Minibinder edits against a Microscilla SiaC family protein

The target is a SiaC family regulatory phosphoprotein domain-containing protein from Microscilla.

Target sequence: MHLFIPQGDFSPAIYWDYTIIRLDIRGESTMENPQDFYAHLIDLLQPSLAANPCKKLELNLDLSYLNTGSQKSLYELFEFFIDQGLDAYINWWVDDAEDDYELQAIGDYTCDFPAFRVRVLQRA

Starting binder: GIPYELVEDKYGQFVVFVFVGDGEPVLSVAPVNDPDLADEVAEEGLKAYKEFIKDLKARNKELNQ

Predicted complex (target, then binder):
Amino acid sequence: MHLFIPQGDFSPAIYWDYTIIRLDIRGESTMENPQDFYAHLIDLLQPSLAANPCKKLELNLDLSYLNTGSQKSLYELFEFFIDQGLDAYINWWVDDAEDDYELQAIGDYTCDFPAFRVRVLQRA
Amino acid sequence: GIPYELVEDKYGQFVVFVFVGDGEPVLSVAPVNDPDLADEVAEEGLKAYKEFIKDLKARNKELNQ
Repeated sequence: MHLFIPQGDFSPAIYWDYTIIRLDIRGESTMENPQDFYAHLIDLLQPSLAANPCKKLELNLDLSYLNTGSQKSLYELFEFFIDQGLDAYINWWVDDAEDDYELQAIGDYTCDFPAFRVRVLQRA
Repeated sequence: GIPYELVEDKYGQFVVFVFVGDGEPVLSVAPVNDPDLADEVAEEGLKAYKEFIKDLKARNKELNQ
């Protein structure tokens, strides 16, 4: 299903294009129960992924802030992509691509998921 | 009004699905506690979608330079 979920007060916007296997997650993720949001997202993605033989995923992450629960949910989302056999190509948007702190935070994810290909991009 | 469908999800929340047109995404707008607000939620969701797509197209153009 080709999908858009608008940004909420505490939840990011979601854009999903099943025809090219592209997912965009944009905004802040500060929900008290982010597991429910991200589990729902996984449920919405599964039928499209099951029907599509393409194993490449383009992921655009433009997350200005993640609370601790959302950080865990993002790890679980990455595990889901591995379980689906997807080769993820990640555009990771940051405020300052030369900021060691932001790069270290991204590195914590990529260390645990070395098969994913990450490109860090600076927000205009 | 714009065409939409009100659907209860597996968590017991009502979700508004807006049908933008052929070849466009189905918009899954945020859950509603009051189904009488679905018309307003659908219109706000469509507006947010149009703004998101405008920005997405601008970013795609920059990435493809």

All structures and effects on binding described here are computed, not measured.

Mutant 1. Should the binder carry S28P and Y49F, its predicted affinity falls below that of the parent, the best design so far. The parent's Ser28 makes a backbone hydrogen bond with target Phe4, and its Tyr49 packs against the same residue. The mutant has no reliable pose. Proline lacks a backbone NH and may disrupt strand pairing, but the lost tyrosine hydroxyl could also matter.

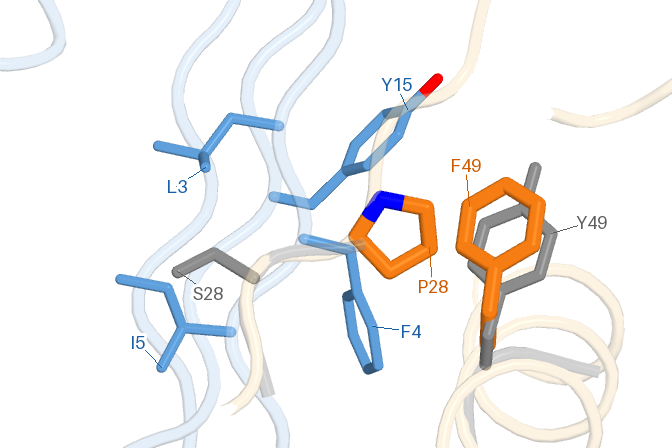
S28P and Y49F near target Leu3, Phe4, Ile5 and Tyr15, with old side chains gray, new ones orange and target residues blue. The close-ups each come from a single predicted structure, whose polar contacts are dashed; the discussion ignores those that don't recur across predictions.

Mutant 2. The edits are A48V and Y49G, and the predicted outcome is a steep decline. In the parent's helix, Ala48 grazes target Phe4 and Pro6, while Tyr49 rests on Phe4. No dependable pose remains. Glycine removes a ring and valine adds branching, and both are poor helix formers, so either may be responsible.

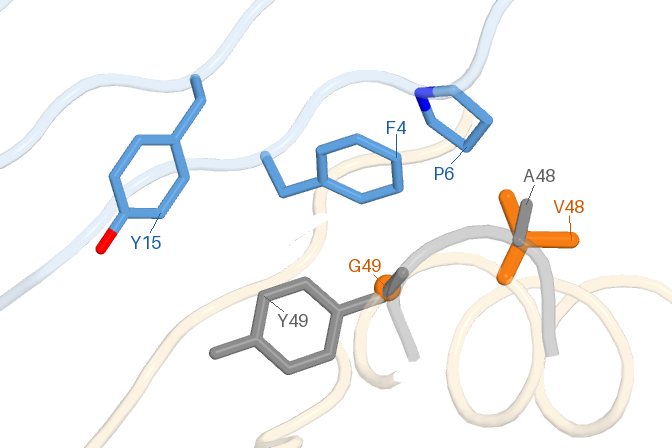
A48V and Y49G with target Phe4, Pro6 and Tyr15.

Mutant 3. From what the model says, F52E with D55S likely diminishes binding greatly. Binder Phe52 lies across target Phe4, Ala13, Tyr15, Asp24 and Arg26, and binder Asp55 forms a salt bridge with that arginine. The mutant cannot be placed with confidence, plausibly because it trades a broad ring for a charge and gives up the bridge as well.

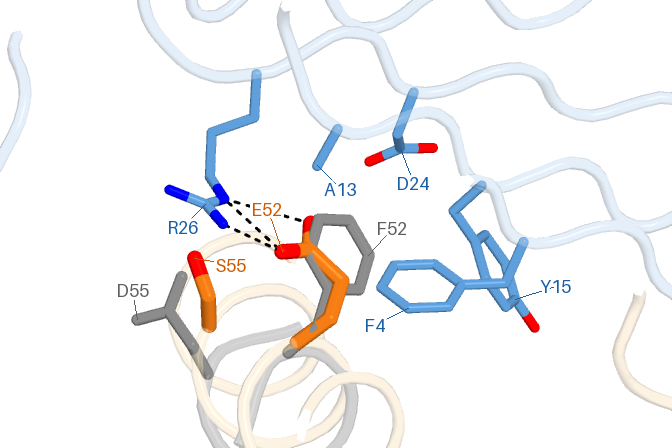
F52E and D55S with target Phe4, Ala13, Tyr15, Asp24 and Arg26.

Mutant 4. In the K10H and D55T mutant, the modelled interaction is much weakened, and the pose is uncertain. Binder Lys10 has no lasting target contact, whereas Asp55 pairs with target Arg26. Losing that charge pair is the more obvious suspect, though the edits are not separated.

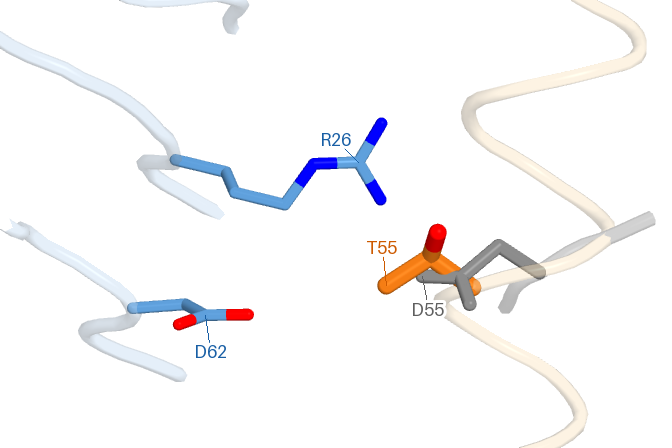
D55T with target Arg26 and Asp62.

Mutant 5. If R59L is made, predicted binding is severely compromised. Binder Arg59 bridges to target Asp62 and lies against Trp93, despite the like charge of target Arg26 nearby. Leucine yields no convincing pose, suggesting that the salt bridge and long reach outweigh the repulsion.

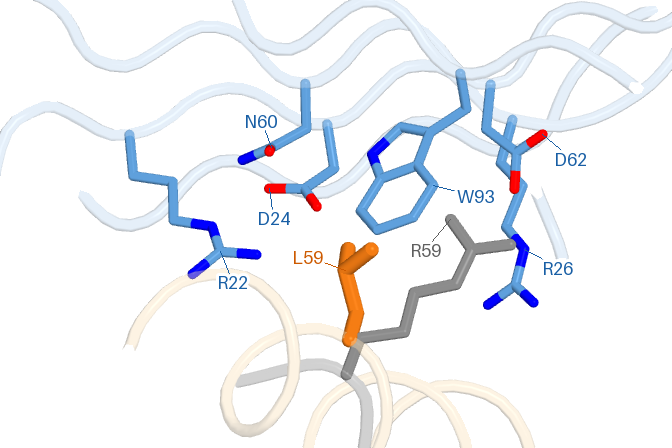
R59L with target Arg22, Arg26, Asp62 and Trp93.

Mutant 6. Per the model, binding after L56F moves sharply downward. Binder Leu56 sits against target Tyr15 and Arg22, and with phenylalanine the complex is no longer well defined. The larger, rigid ring may not fit where leucine does.

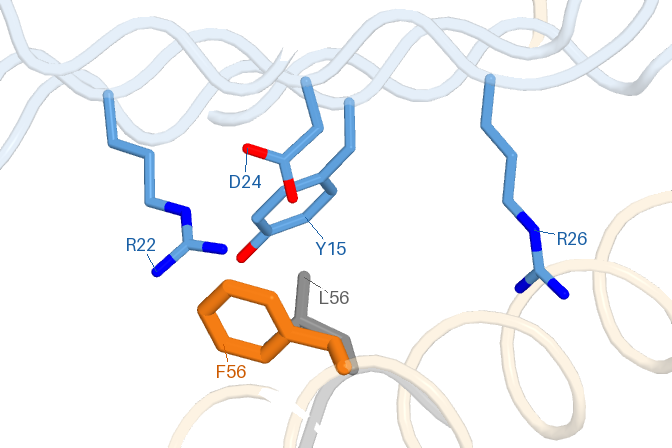
L56F with target Tyr15, Arg22, Asp24 and Arg26.

Mutant 7. Should the binder carry F52M, its expected affinity falls a long way. Methionine stays hydrophobic, yet no trustworthy pose survives. The target patch around Phe4, Ala13 and Tyr15 seems to need the flat aromatic face of binder Phe52.

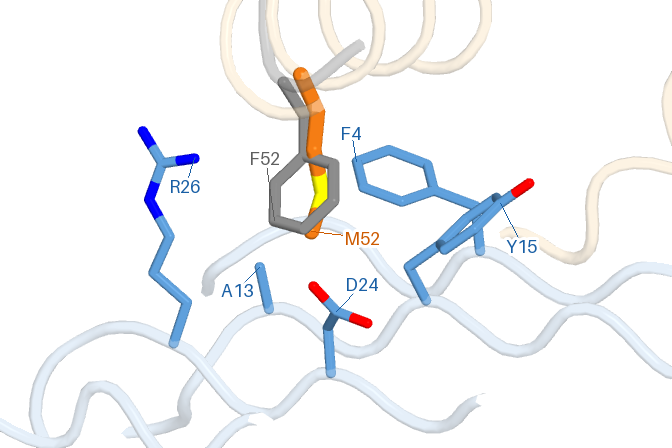
F52M with target Phe4, Ala13, Tyr15, Asp24 and Arg26.

Mutant 8. The binder receives A48L and L56G, and the computed outcome is a large decline. Leucine may crowd the light contact of Ala48 with target Phe4 and Pro6. Glycine removes the side chain that meets target Tyr15 and Arg22, and may loosen the helix. With no reliable pose, the cause stays open.

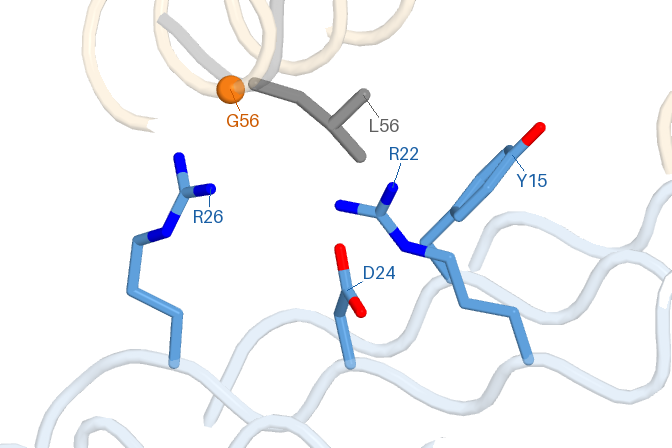
L56G with target Tyr15, Arg22, Asp24 and Arg26.

Mutant 9. From what the model says, D9N with K10I likely enhances binding, and this mutant becomes the parent. Binder Asp9 brushes target His40, but Asn9 does not, and neither residue at position 10 touches the target consistently. Two charges are removed, but the contacts do not explain the gain.

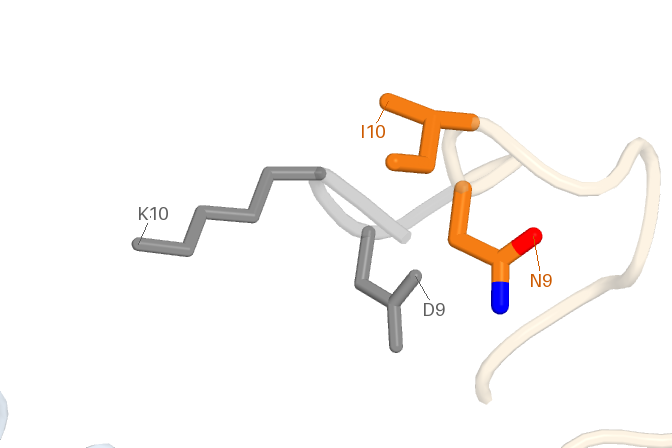
D9N and K10I, with the old binder laid onto the new pose and no target residue near enough to draw.

Mutant 10. In the I10K mutant, the predicted interaction is weakened. Asn9 is retained, so isoleucine at binder position 10 appears to contribute in its own right. Neither side chain holds a target contact, and an effect on the binder's loop is one possibility. The parent keeps both Asn9 and Ile10.

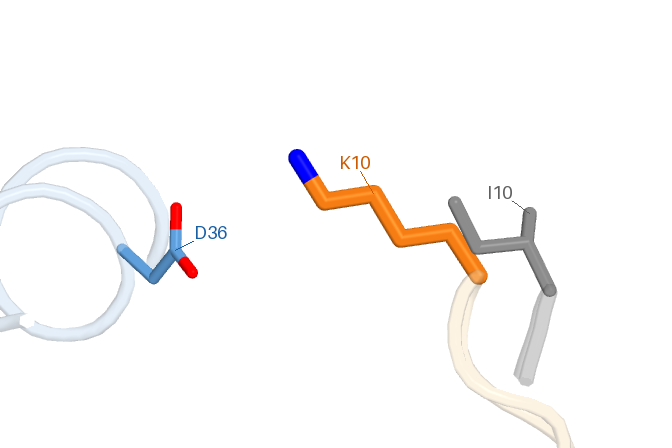
I10K near target Asp36, with the old binder laid onto the new pose.

Mutant 11. If L27F and R59P are made, modelled binding is badly compromised, with no credible pose. The parent's Leu27 meets target Phe4, and its Arg59 engages Asp62 and Trp93. Proline removes the salt bridge, as leucine does, and probably distorts the helix. The share due to L27F is unknown.

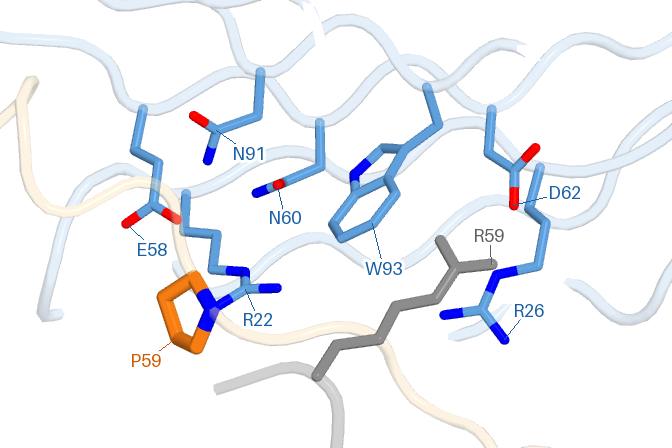
R59P near target Arg26, Asp62 and Trp93, with the mutant laid onto the parent's pose.

Mutant 12. Per the model, binding after E24M moves far downward. Binder Glu24 only skims target His2, and methionine makes no stable contact. Binder Pro25 also loses target Leu3 and Phe4, and Val26 loses its backbone hydrogen bond to His2. The glutamate may help position this end of the strand.

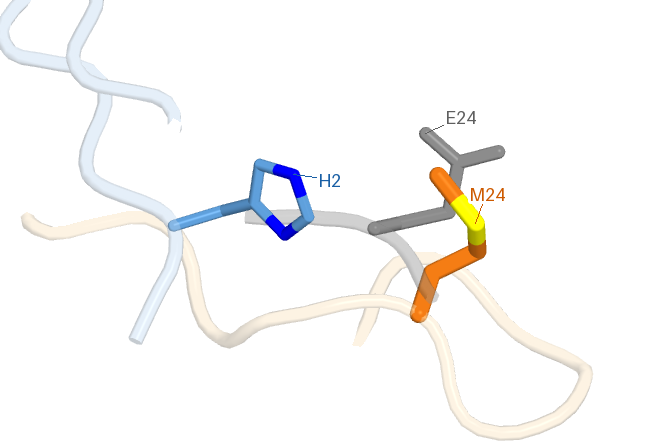
E24M with target His2.

Mutant 13. Should the binder carry L27M, its predicted affinity drops steeply. Leu27 packs against target Phe4, whereas methionine only brushes Leu3 and Phe4. Binder Tyr49 gains a hydrogen bond to target His2, but Pro25 comes away from His2, Leu3 and Phe4. Branched leucine may seat the strand better than a flexible chain.

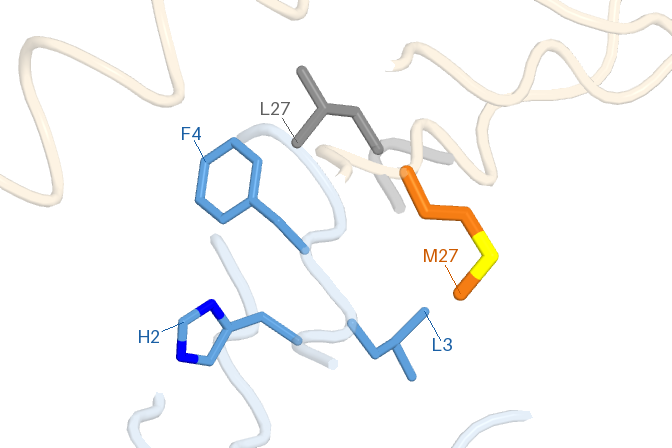
L27M with target His2, Leu3 and Phe4.

Mutant 14. The edit is S28M, and the predicted outcome is an improvement, making this the parent. In place of serine's backbone bond to target Phe4, Met28 packs against Phe4 and Pro6. Binder Phe19 and Leu27 reach target Met1, and Val26 rests on His2, while Pro25 gives up its packing. The long nonpolar side chain seems to favor a shifted alignment of the strands.

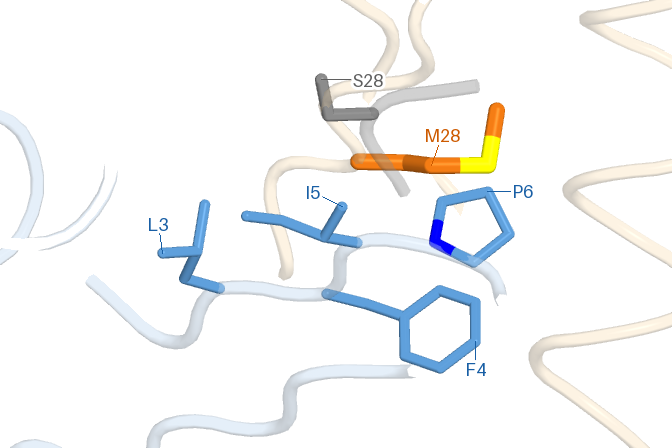
S28M with target Leu3, Phe4, Ile5 and Pro6.

Mutant 15. From what the model says, V26I likely diminishes binding greatly. Binder Val26 packs on target His2, while isoleucine also touches Leu3, Phe4 and Tyr15, and binder Tyr49 gains Tyr15. The added contacts do not account for the decline, though the extra bulk may strain the fit.

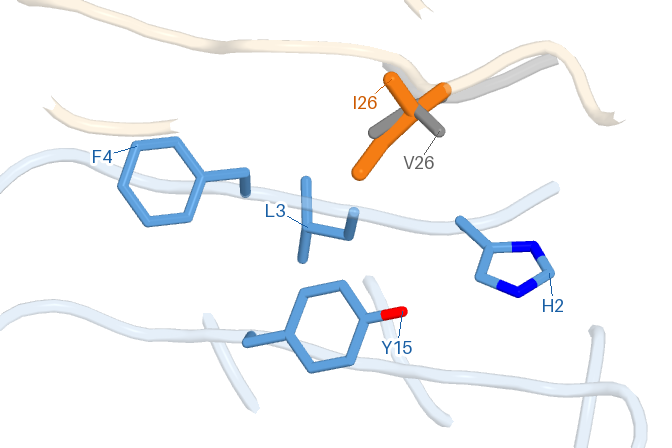
V26I with target His2, Leu3, Phe4 and Tyr15.

Mutant 16. In the P25H mutant, the computed interaction is much weakened. Binder Pro25 makes a backbone hydrogen bond with target His2, which histidine replaces with packing. Binder Leu27 loses its own backbone bond to His2, and both it and Phe19 leave target Met1. Binder Met28 now pairs with target Phe4, as Ser28 does in the starting design, suggesting that proline helps hold the shifted alignment.

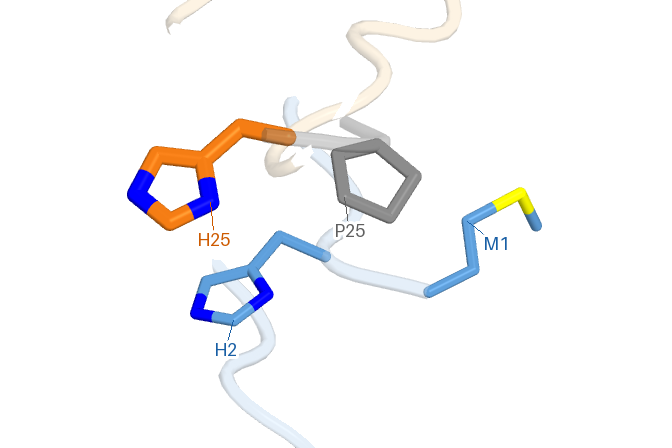
P25H with target Met1 and His2.

Mutant 17. If D55N is made, predicted binding is heavily compromised. In this parent Asp55 only grazes target Arg26, and asparagine loses even that. Binder Met28 gains target Ile5, but Val29 loses its backbone bond to Phe4, Ala30 leaves Pro6 and Phe19 leaves Met1. Since the size hardly changes, the charge probably matters, consistent with the serine and threonine mutants.

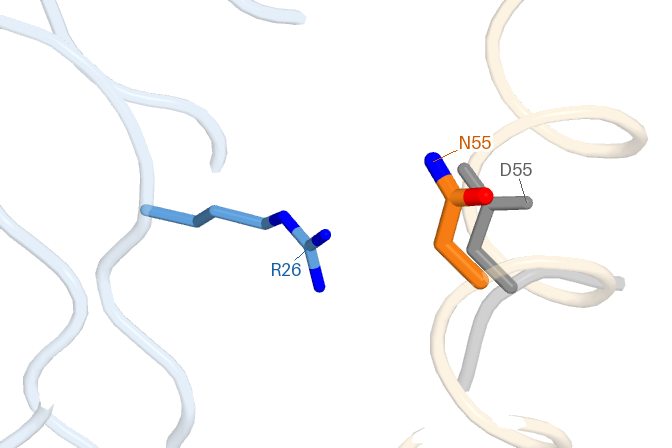
D55N with target Arg26.

Mutant 18. Per the model, binding after V18R moves sharply upward, and the mutant becomes the parent. Binder Val18 has no regular target contact, but Arg18 packs against target Met1, which Phe19 releases. Binder Tyr11 gains target Asp43, Phe14 gains His40 and Leu27 gains Leu3. Arginine's reach may help settle the binder's sheet against the target's helix.

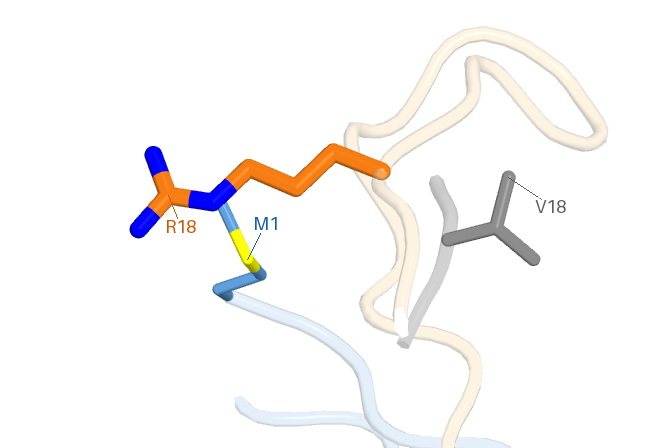
V18R with target Met1, the old binder laid onto the new pose.

Mutant 19. Should the binder carry R18A, its expected affinity falls substantially. Alanine loses target Met1, and binder Tyr11 comes away from target Asp36, Ala39 and Asp43. Together with valine, this suggests that a short side chain at position 18 cannot support the wider interface. Arg18 stays.

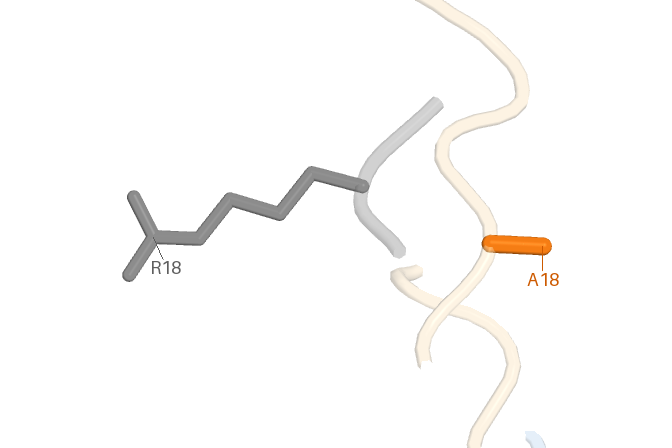
R18A, with the old binder laid onto the new pose and no target residue near enough to draw.

The best design is mutant 18, carrying D9N, K10I, V18R and S28M. It has a confidently modelled interface and is predicted to bind far better than the starting design.

Final binder: GIPYELVENIYGQFVVFRFVGDGEPVLMVAPVNDPDLADEVAEEGLKAYKEFIKDLKARNKELNQ

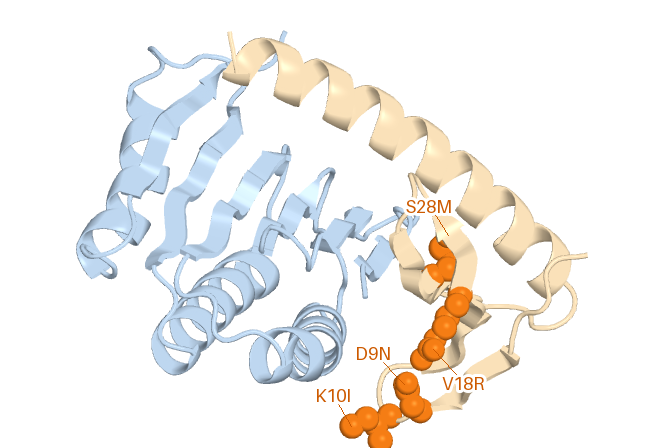
The final complex, with the target pale blue, the binder pale orange and side chains that differ from the start as orange spheres.

The predictions favor a binder strand paired with the target's N-terminal strand, through backbone bonds from Pro25, Leu27 and Val29 to target His2 and Phe4. Along it they favor Glu24, rigid Pro25, compact Val26, branched Leu27 and a long nonpolar Met28 over target Phe4 and Pro6.

On the binder's helix, they favor aromatic Phe52 across the target's sheet, Leu56 against target Tyr15 and Arg22, acidic Asp55 facing target Arg26, and basic Arg59 reaching target Asp62 and Trp93. Binder Ala48 and Tyr49 also cover target Phe4, but are tested only in paired edits. Elsewhere, the predictions favor Ile10 over lysine and a long Arg18 against target Met1, with binder Tyr11 and Phe14 lying on the target's helix around His40.

They disfavor removing the charges at binder positions 24, 55 and 59, enlarging positions 26 or 56, replacing the ring at 52 and shortening position 18. Glycine or proline in the helix also appears only in mutants with weaker predicted binding, though always beside another edit.